The starting design is an antibody Fv modelled against the DED domain of CASP8 and FADD-like apoptosis regulator from Pongo abelii, with loops from both chains resting on a mostly helical surface. All structures and binding effects described here are computed predictions, and none has been measured in a laboratory.

Target sequence: DYRVLMAEIGEDLDKSDVSSLIFLMKDYMGRGKISKEKSFLDLVVELEKLNLVAPDQLDLLEKCLKNIHRIDLKTKIQK

Starting design: VH: QVQLVQSGAEVKKPGASVKVSCKASGYGFTKQAIEWVRQAPRQGLEWMGEIFPKIDFTRLNQKFKDRVTMTRDTSTSTVYMELSSLRSEDTAVYYCARRDYEIGLDYWGQGTLVTVSS VL: DIVMTQTPLSLSVTPGQPASISCRSSQSVVNDFGVNLLYWYLHKPGQPPQLLIYEASNRASGVPDRFSGSGSGTDFTLKISRVEAEDVGVYYCMQDLRVPYTFGGGTKVEIK

Backbone model:
Amino acid sequence: DYRVLMAEIGEDLDKSDVSSLIFLMKDYMGRGKISKEKSFLDLVVELEKLNLVAPDQLDLLEKCLKNIHRIDLKTKIQK
Amino acid sequence: QVQLVQSGAEVKKPGASVKVSCKASGYGFTKQAIEWVRQAPRQGLEWMGEIFPKIDFTRLNQKFKDRVTMTRDTSTSTVYMELSSLRSEDTAVYYCARRDYEIGLDYWGQGTLVTVSS
Amino acid sequence: DIVMTQTPLSLSVTPGQPASISCRSSQSVVNDFGVNLLYWYLHKPGQPPQLLIYEASNRASGVPDRFSGSGSGTDFTLKISRVEAEDVGVYYCMQDLRVPYTFGGGTKVEIK
């Protein structure tokens, strides 16, 4: 289930991981769309609003997780 | 001033490859995606794909899956679209355009005519 | 792929008169947050395409207010309240809800 998977990933990401993901993506989200205080799930919601992420379109998240060296979580999405 | 400048027109034979460049200026190159759109003679616009330069991530129209490659060079603020195994129906003007995920394709290059003929 | 169908294929319009272009998608282009991911572009002769309308109804920067967009779901309309000579070209709708992003077949607008 997509929502459960996102919640599980969010629980495994530490604060540094989330900050890194936000850093990678914030420029693509436009002015004022995401703040550094947001959770992983908040980031996912903002990406969904822009149609960058969807239940059948997770390739961007996979790339981002790989870029922050969380291959374990990238692999979890692929399953 | 945002500007996308594309490489010049090309004439190719069937079976060859073409690589079109698109040099961006006037904005933070890695901060926005660039997409490629083509138009064959007397045809409409056709989306080919996009590249996110910061993370070197691409999404491609499955129609072109094995024939199109998109790359970038951050040191020159340039993206490239390469189309291989060219056919006569690939004759078209190829445009690069900057993607804003809220507003759309807000700035376009001048276009590059690629002609495939024997 | 989401198929975008535009009507009419061409319009001949007397200067100063209104014009209306229809765009229909084969499936909804509204995301889960109620945003219509529908865009209008104008391709004038000798120029690259230019963005007119984003998210169905918002005019892009610099676009005259005689252009307006409306509609939702699968049915969208672009209206030009008073067509001017500079409005000649081919108008395209585009969806970017799902990859591959797709354009309508275009509507050519000419002056009579």

Residues are numbered sequentially along each chain shown, and the antibody's are marked heavy or light. The heavy chain gathers around target Tyr28 and Leu52, and lays heavy Phe57 against target Asp59, Leu60 and Lys63. The light chain covers target Glu48, Lys49 and Asn51. Salt bridges join heavy Lys54 to target Asp27, heavy Arg59 to target Asp59, heavy Glu102 to target Lys33, and light Arg98 to target Asp56. Each variant is built on the running best and compared with it.

## Variant 1: heavy 52, light 97

The edits are heavy Phe52 to Leu and light Leu97 to Arg. The phenylalanine rests on target Tyr28 and Leu52, while the light Leu97 backbone hydrogen-bonds to target Asn51. The modelled interface improves, and this becomes the running best.

Heavy Leu52 keeps only the contact with target Tyr28, where heavy Pro53 joins it. Light Arg97 adds a side-chain hydrogen bond to target Asn51, which leucine cannot offer. Either edit could account for the gain.

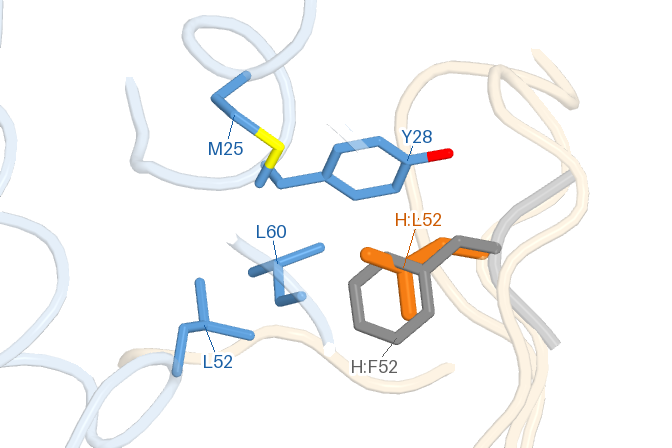
Heavy Phe52 to Leu near target Tyr28 and Leu52, with the old side chain gray, the new one orange and target residues blue. In every panel, a dashed line is a polar contact in that particular model; the text follows the consensus of the predictions, so the two can differ.

## Variant 2: heavy 31

Heavy Lys31, which lies against target Asp27, changes to Ile. Predicted binding is about the same, so the running best stands. Isoleucine makes the same contact, suggesting that it needs no positive charge.

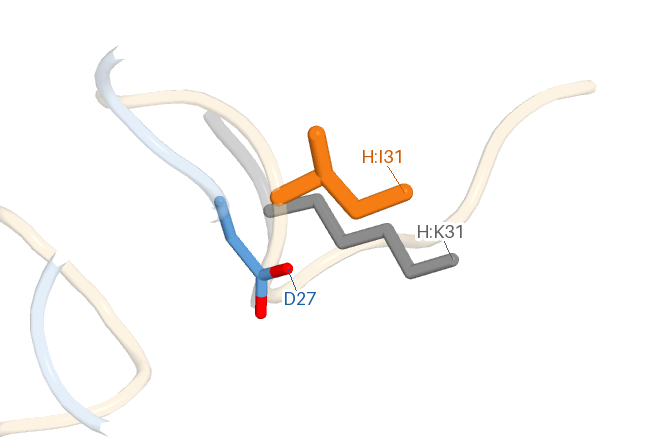
Heavy Lys31 to Ile beside target Asp27.

## Variant 3: heavy 102

Heavy Glu102 to Arg reverses the charge of the salt-bridge partner of target Lys33. The variant is predicted to bind more tightly and is carried forward. The bridge gives way to neighboring positive charges, normally an unfavorable arrangement, so the contacts do not explain the gain.

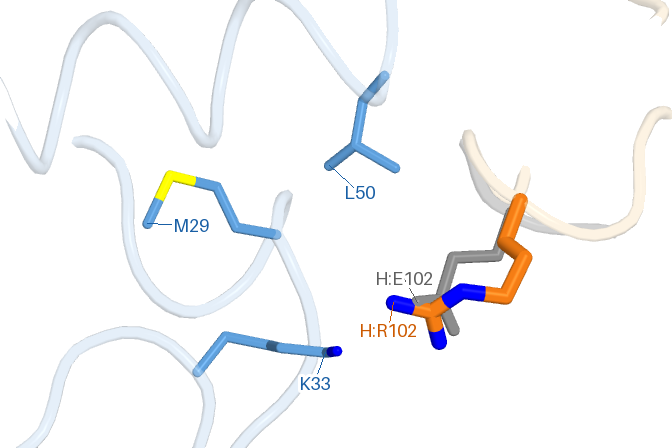
Heavy Glu102 to Arg near target Met29, Lys33 and Leu50.

## Variant 4: heavy 32

Heavy Gln32 to Ala shortens a residue that only grazes target Tyr28. The modelled interface holds level, and glutamine stays. Alanine grazes the same ring, so the longer side chain probably contributes little.

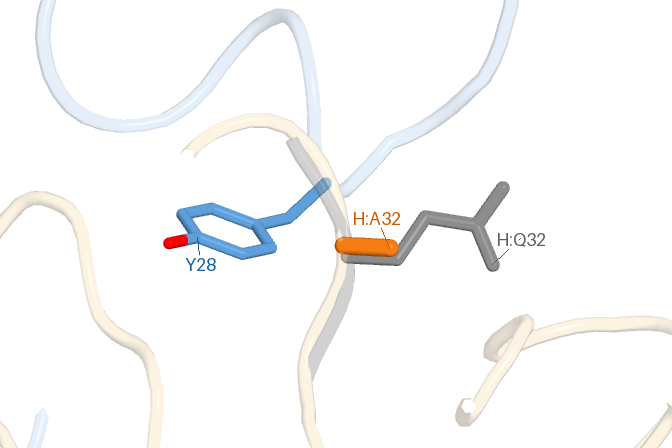
Heavy Gln32 to Ala beside target Tyr28.

## Variant 5: light 32, 37 and 96

The light chain takes Asp32 to Val, Leu37 to Asp and Asp96 to Thr. Light Asp32 has no lasting contact, while light Leu37 touches target Asn51 and the light Asp96 backbone hydrogen-bonds to it. The modelled interface improves, and all three edits are kept.

Light Asp37 now hydrogen-bonds to target Asn51. Light Thr96 retains its backbone bond there, light Arg97 loses its own, and light Val32 stays unengaged. A polar partner plausibly suits the target's amide, though no edit is isolated.

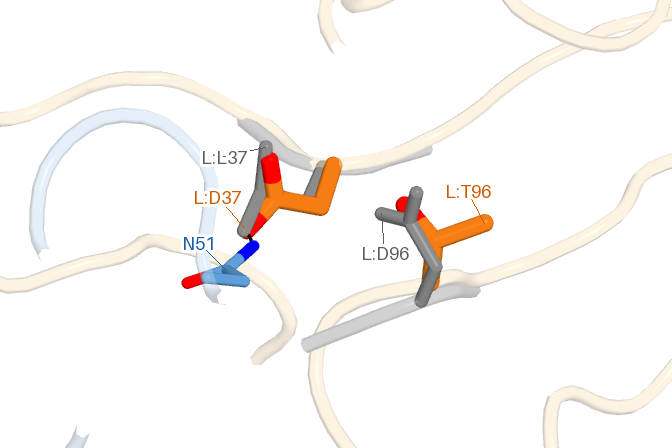
Light Leu37 to Asp and light Asp96 to Thr around target Asn51.

## Variant 6: light 37

Light Asp37, hydrogen-bonded to target Asn51, changes to Thr. Tighter binding is predicted, making this the running best. Threonine preserves the bond, and light Asn31 also bonds to target Asn51. A small, neutral hydroxyl group may fit this polar cluster better than either aspartate's charge or leucine's hydrocarbon.

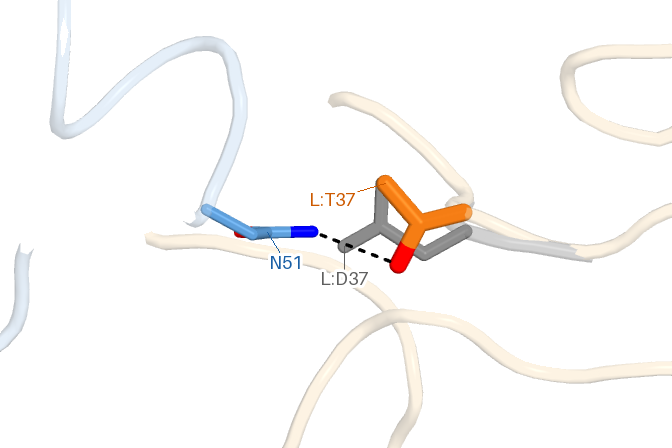
Light Asp37 to Thr beside target Asn51.

## Variant 7: heavy 52 and 53

Heavy Leu52 to Phe is paired with heavy Pro53 to Ile. The leucine sits against target Tyr28, which the proline only brushes in this model. The modelled interface deteriorates sharply, and both edits are dropped.

Phenylalanine reaches target Tyr28, Leu52 and Leu60, and the isoleucine backbone bonds to target Tyr28. However, heavy Lys54 loses its packing against that ring, and light Thr96 its bond to target Asn51. Extra bulk, the loss of proline's rigidity, or both may unsettle the fit.

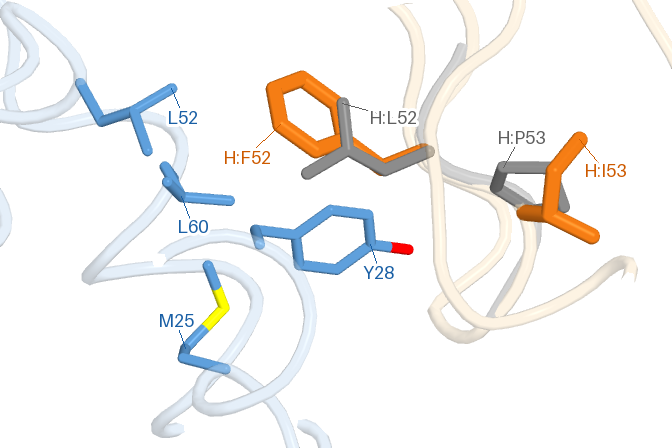
Heavy Leu52 to Phe and heavy Pro53 to Ile near target Tyr28, Leu52 and Leu60.

## Variant 8: heavy 32

Heavy Gln32 to Tyr puts a ring where glutamine skims target Tyr28. Predicted binding hardly moves, and the edit is set aside. The tyrosine remains peripheral. Heavy Tyr101 gains contact with target Tyr28, while heavy-chain packing against target Phe23 and Leu24 is lost.

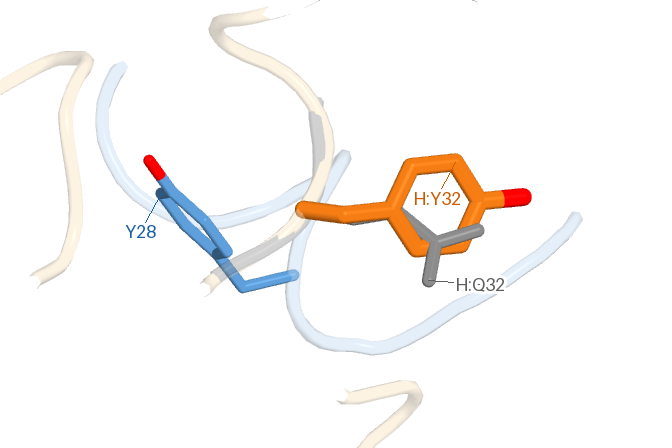
Heavy Gln32 to Tyr beside target Tyr28.

## Variant 9: heavy 55

Heavy Ile55 to Val trims a side chain resting on target Leu24. This variant is predicted to bind more weakly, so isoleucine stays. Valine still reaches target Leu24 but may fill the hydrophobic space less well. Farther away, light Arg97 loses its hydrogen bond to target Asn51.

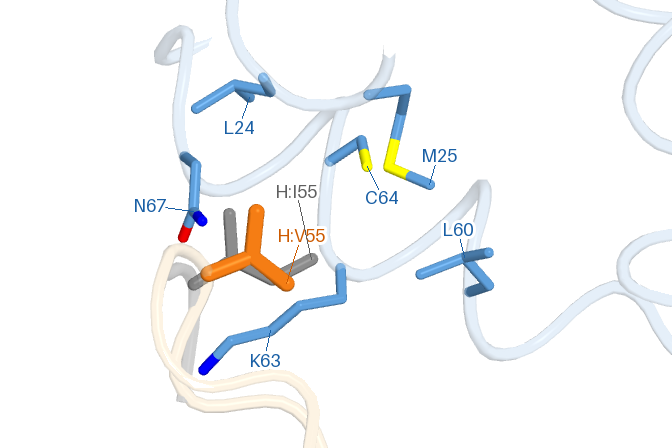
Heavy Ile55 to Val among target Leu24, Met25, Leu60 and Lys63.

## Variant 10: light 33

Light Phe33, spread across target Val45, Glu48 and Lys49, changes to Glu. The modelled interface improves slightly, enough to replace the running best.

Glutamate touches only target Lys49, while light Val32 settles against target Glu48 and Lys49. Light Asn31 gives up its bond to target Asn51. Attraction to the lysine may help, although this model shows no salt bridge between them.

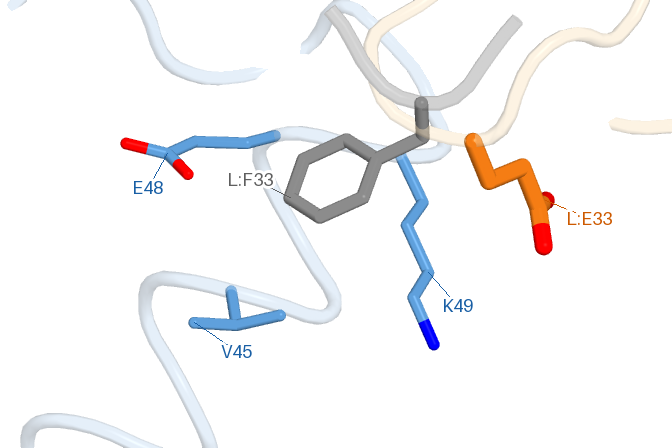
Light Phe33 to Glu near target Val45, Glu48 and Lys49.

## Variant 11: heavy 32, light 33

The edits are heavy Gln32 to His, at the fringe of target Tyr28, and light Glu33 to Asp, against target Lys49. The prediction is essentially unchanged, and neither is kept. Both contacts persist, suggesting that the shorter acid serves about as well.

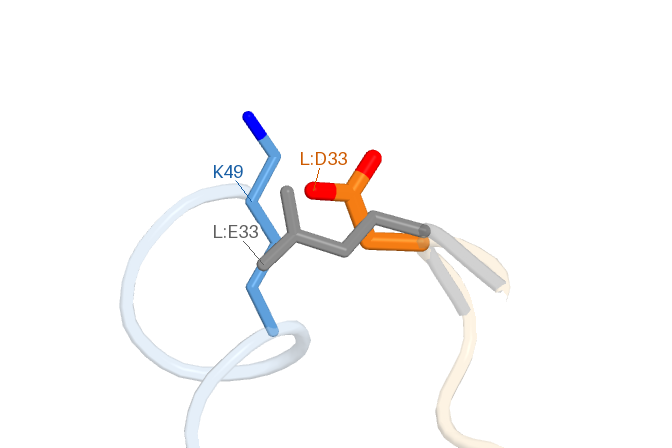
Light Glu33 to Asp beside target Lys49.

## Variant 12: light 97

Light Arg97 to Tyr replaces a hydrogen-bond partner of target Asn51. Predicted binding stays comparable, and arginine remains. Tyrosine scarcely reaches the asparagine, while light Glu33 forms a salt bridge with target Lys49. The arginine's bond may be dispensable, or its loss may be offset.

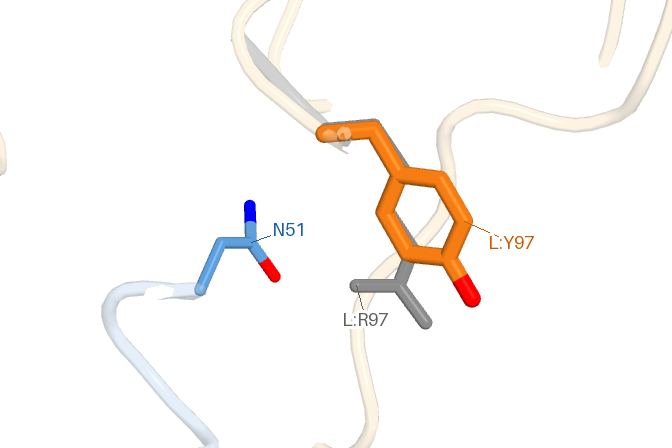
Light Arg97 to Tyr beside target Asn51.

## Variant 13: heavy 31

Heavy Lys31, in contact with target Asp27, changes to His. The modelled interface neither improves nor deteriorates appreciably, so lysine stays. Histidine keeps the contact, as isoleucine does, which points to a tolerant position.

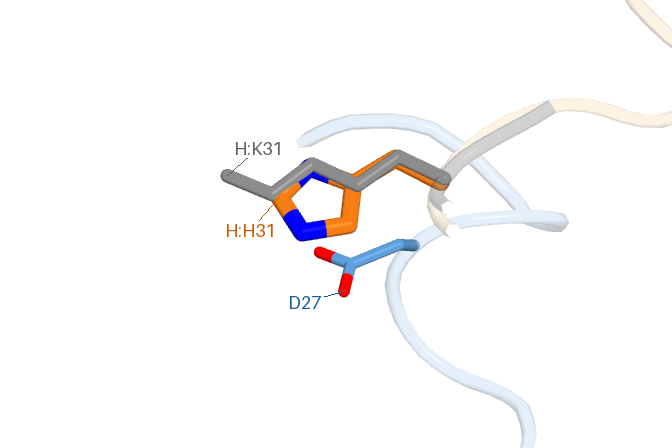
Heavy Lys31 to His beside target Asp27.

## Variant 14: heavy 31 and 32, light 96

This variant combines heavy Lys31 to Ile, heavy Gln32 to Ala and light Thr96 to Ser. The old residues respectively touch target Asp27, graze target Tyr28 and bond through the backbone to target Asn51. Predicted binding is similar, leaving the running best in place.

These contacts survive, although light Thr37 loses its bond to target Asn51. Serine is probably tolerated because the bond at light 96 comes from the backbone.

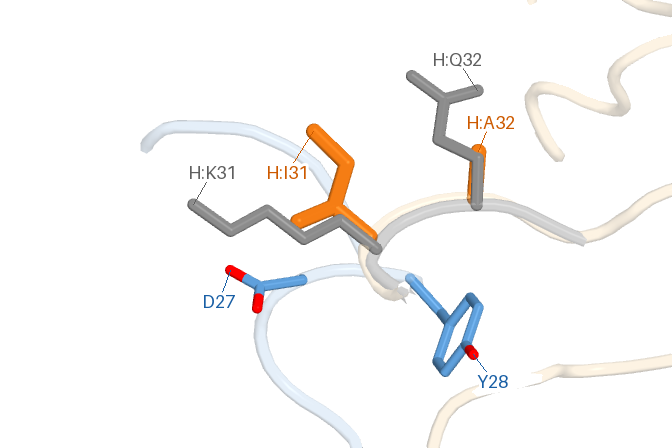
Heavy Lys31 to Ile and heavy Gln32 to Ala near target Asp27 and Tyr28.

## Variant 15: heavy 102

Heavy Arg102, now against target Leu50 and close to target Lys33, changes to Tyr. The modelled interface fares about equally, and arginine is retained. Tyrosine only brushes target Lys33. Since a neutral residue matches arginine, the earlier gain may owe more to removing glutamate than to adding positive charge.

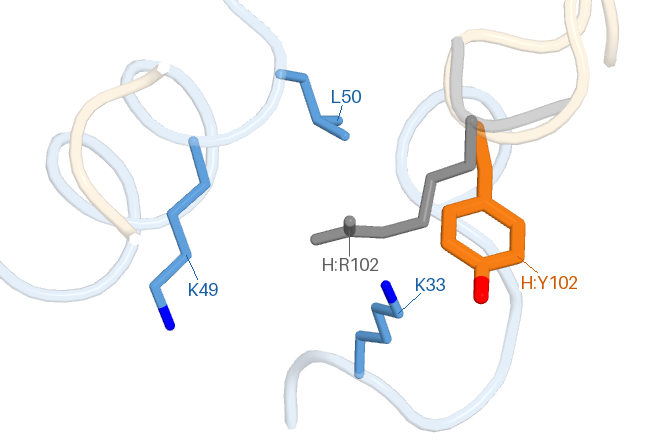
Heavy Arg102 to Tyr near target Lys33, Lys49 and Leu50.

## Variant 16: heavy 30 and 101, light 33

The edits are heavy Thr30 to Asp, heavy Tyr101 to His and light Glu33 to Phe. The threonine backbone bonds to target Tyr28, the tyrosine covers target Leu50 and Leu52, and the glutamate touches target Lys49. Much weaker binding is predicted, and all three are discarded.

Aspartate keeps the backbone bond. Histidine leaves the leucines to bond with the backbone of target Gly30. Phenylalanine regains its broad contact, while light Asn31 loses its bond to target Lys49. Uncovering the hydrophobic leucines is a plausible cost, but the edits cannot be judged separately.

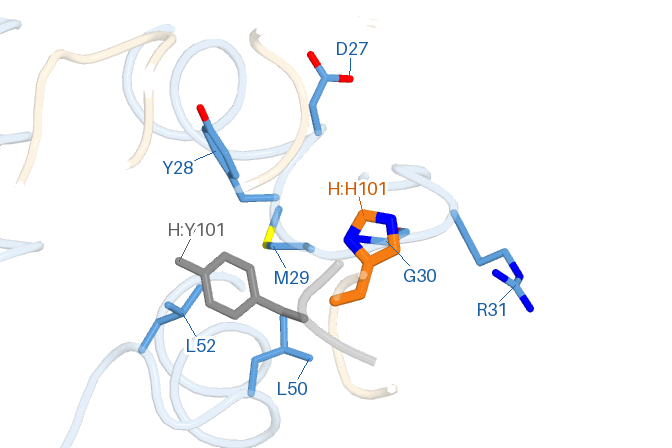
Heavy Tyr101 to His near target Gly30, Leu50 and Leu52.

## Variant 17: heavy 57, light 33

Heavy Phe57 to Met accompanies light Glu33 to Gln. The ring lies on target Asp59, Leu60 and Lys63, and the acid on target Lys49. The modelled interface deteriorates, so neither edit goes forward.

Methionine keeps the ring's partners, and glutamine adds a hydrogen bond to target Glu48, but some heavy-chain packing at target Phe23, Tyr28 and Leu50 is lost. Giving up the flat ring, the negative charge, or both may be responsible.

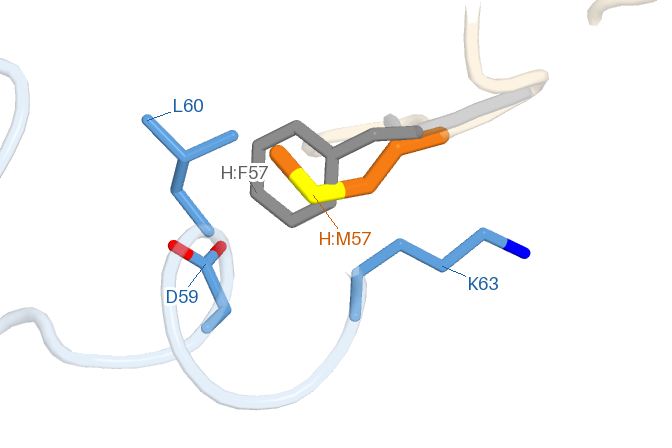
Heavy Phe57 to Met against target Asp59, Leu60 and Lys63.

## Variant 18: light 99

Light Val99 to Ser alters a residue in marginal contact with target Gln57. Little changes in predicted binding, and valine stays. Serine is just as marginal, so this side chain probably matters little.

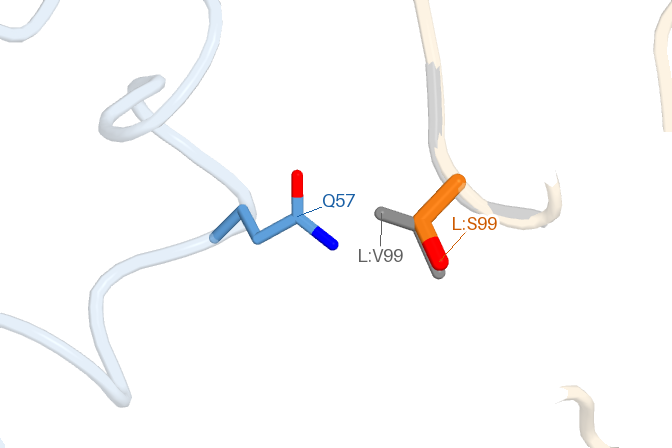
Light Val99 to Ser beside target Gln57.

## Variant 19: heavy 52

Heavy Leu52, resting on target Tyr28, changes to Phe on its own. The variant is predicted to bind more weakly, and leucine is kept. The ring adds contact with target Leu52, but heavy Lys54 loses target Leu24 and heavy Tyr101 loses target Leu50. The larger residue seems to gain contact at its neighbors' expense.

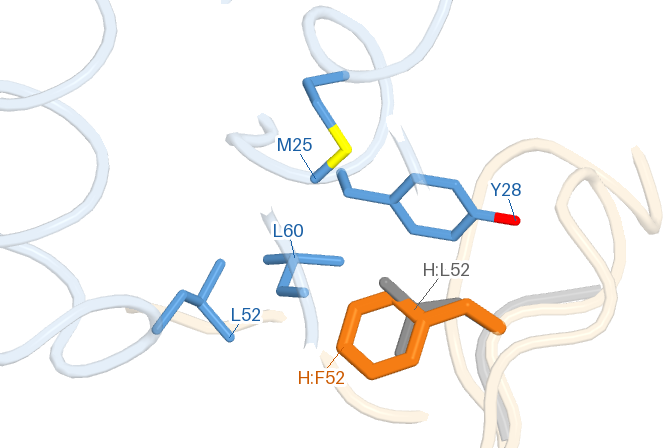
Heavy Leu52 to Phe near target Met25, Tyr28, Leu52 and Leu60.

## What the predictions favor

The overall best is variant 10, which has a confidently modelled interface and is predicted to bind far more tightly than the start. It carries heavy Leu52 and Arg102 with light Val32, Glu33, Thr37, Thr96 and Arg97.

Final design: VH: QVQLVQSGAEVKKPGASVKVSCKASGYGFTKQAIEWVRQAPRQGLEWMGEILPKIDFTRLNQKFKDRVTMTRDTSTSTVYMELSSLRSEDTAVYYCARRDYRIGLDYWGQGTLVTVSS VL: DIVMTQTPLSLSVTPGQPASISCRSSQSVVNVEGVNTLYWYLHKPGQPPQLLIYEASNRASGVPDRFSGSGSGTDFTLKISRVEAEDVGVYYCMQTRRVPYTFGGGTKVEIK

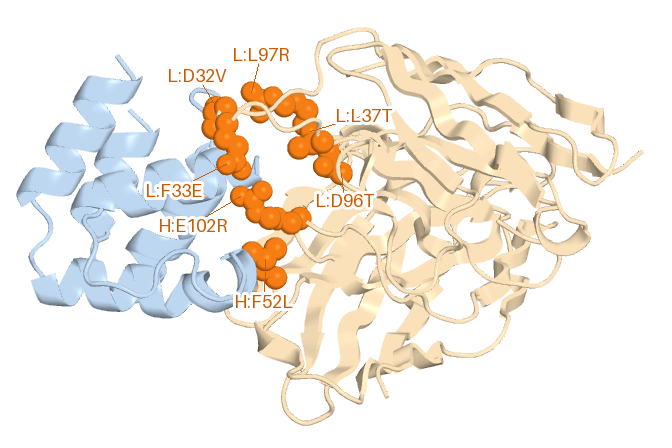
The final complex, with the target pale blue, the binder pale orange and side chains that differ from the start as orange spheres.

On the heavy chain, the predictions favor hydrophobic residues of well-matched size: heavy Leu52 against target Tyr28 and heavy Ile55 against target Leu24. Heavy Pro53 also seems worth keeping, as do the rings of heavy Phe57 over target Leu60 and heavy Tyr101 over target Leu50 and Leu52, though these are changed only alongside other edits.

On the light chain, they favor polar partners around target Asn51, especially a small neutral one at light 37, and slightly prefer an acid at light 33 beside target Lys49. Heavy Arg59 and light Arg98 supply salt bridges to target Asp59 and Asp56, and heavy Lys54 bonds to target Phe23 and Tyr28, but no variant tests them.

Heavy 31 and 32 and light 99 tolerate the substitutions tried. The choices to avoid are phenylalanine at heavy 52, valine at heavy 55 and glutamate at heavy 102, even though each makes a reasonable-looking contact in the model.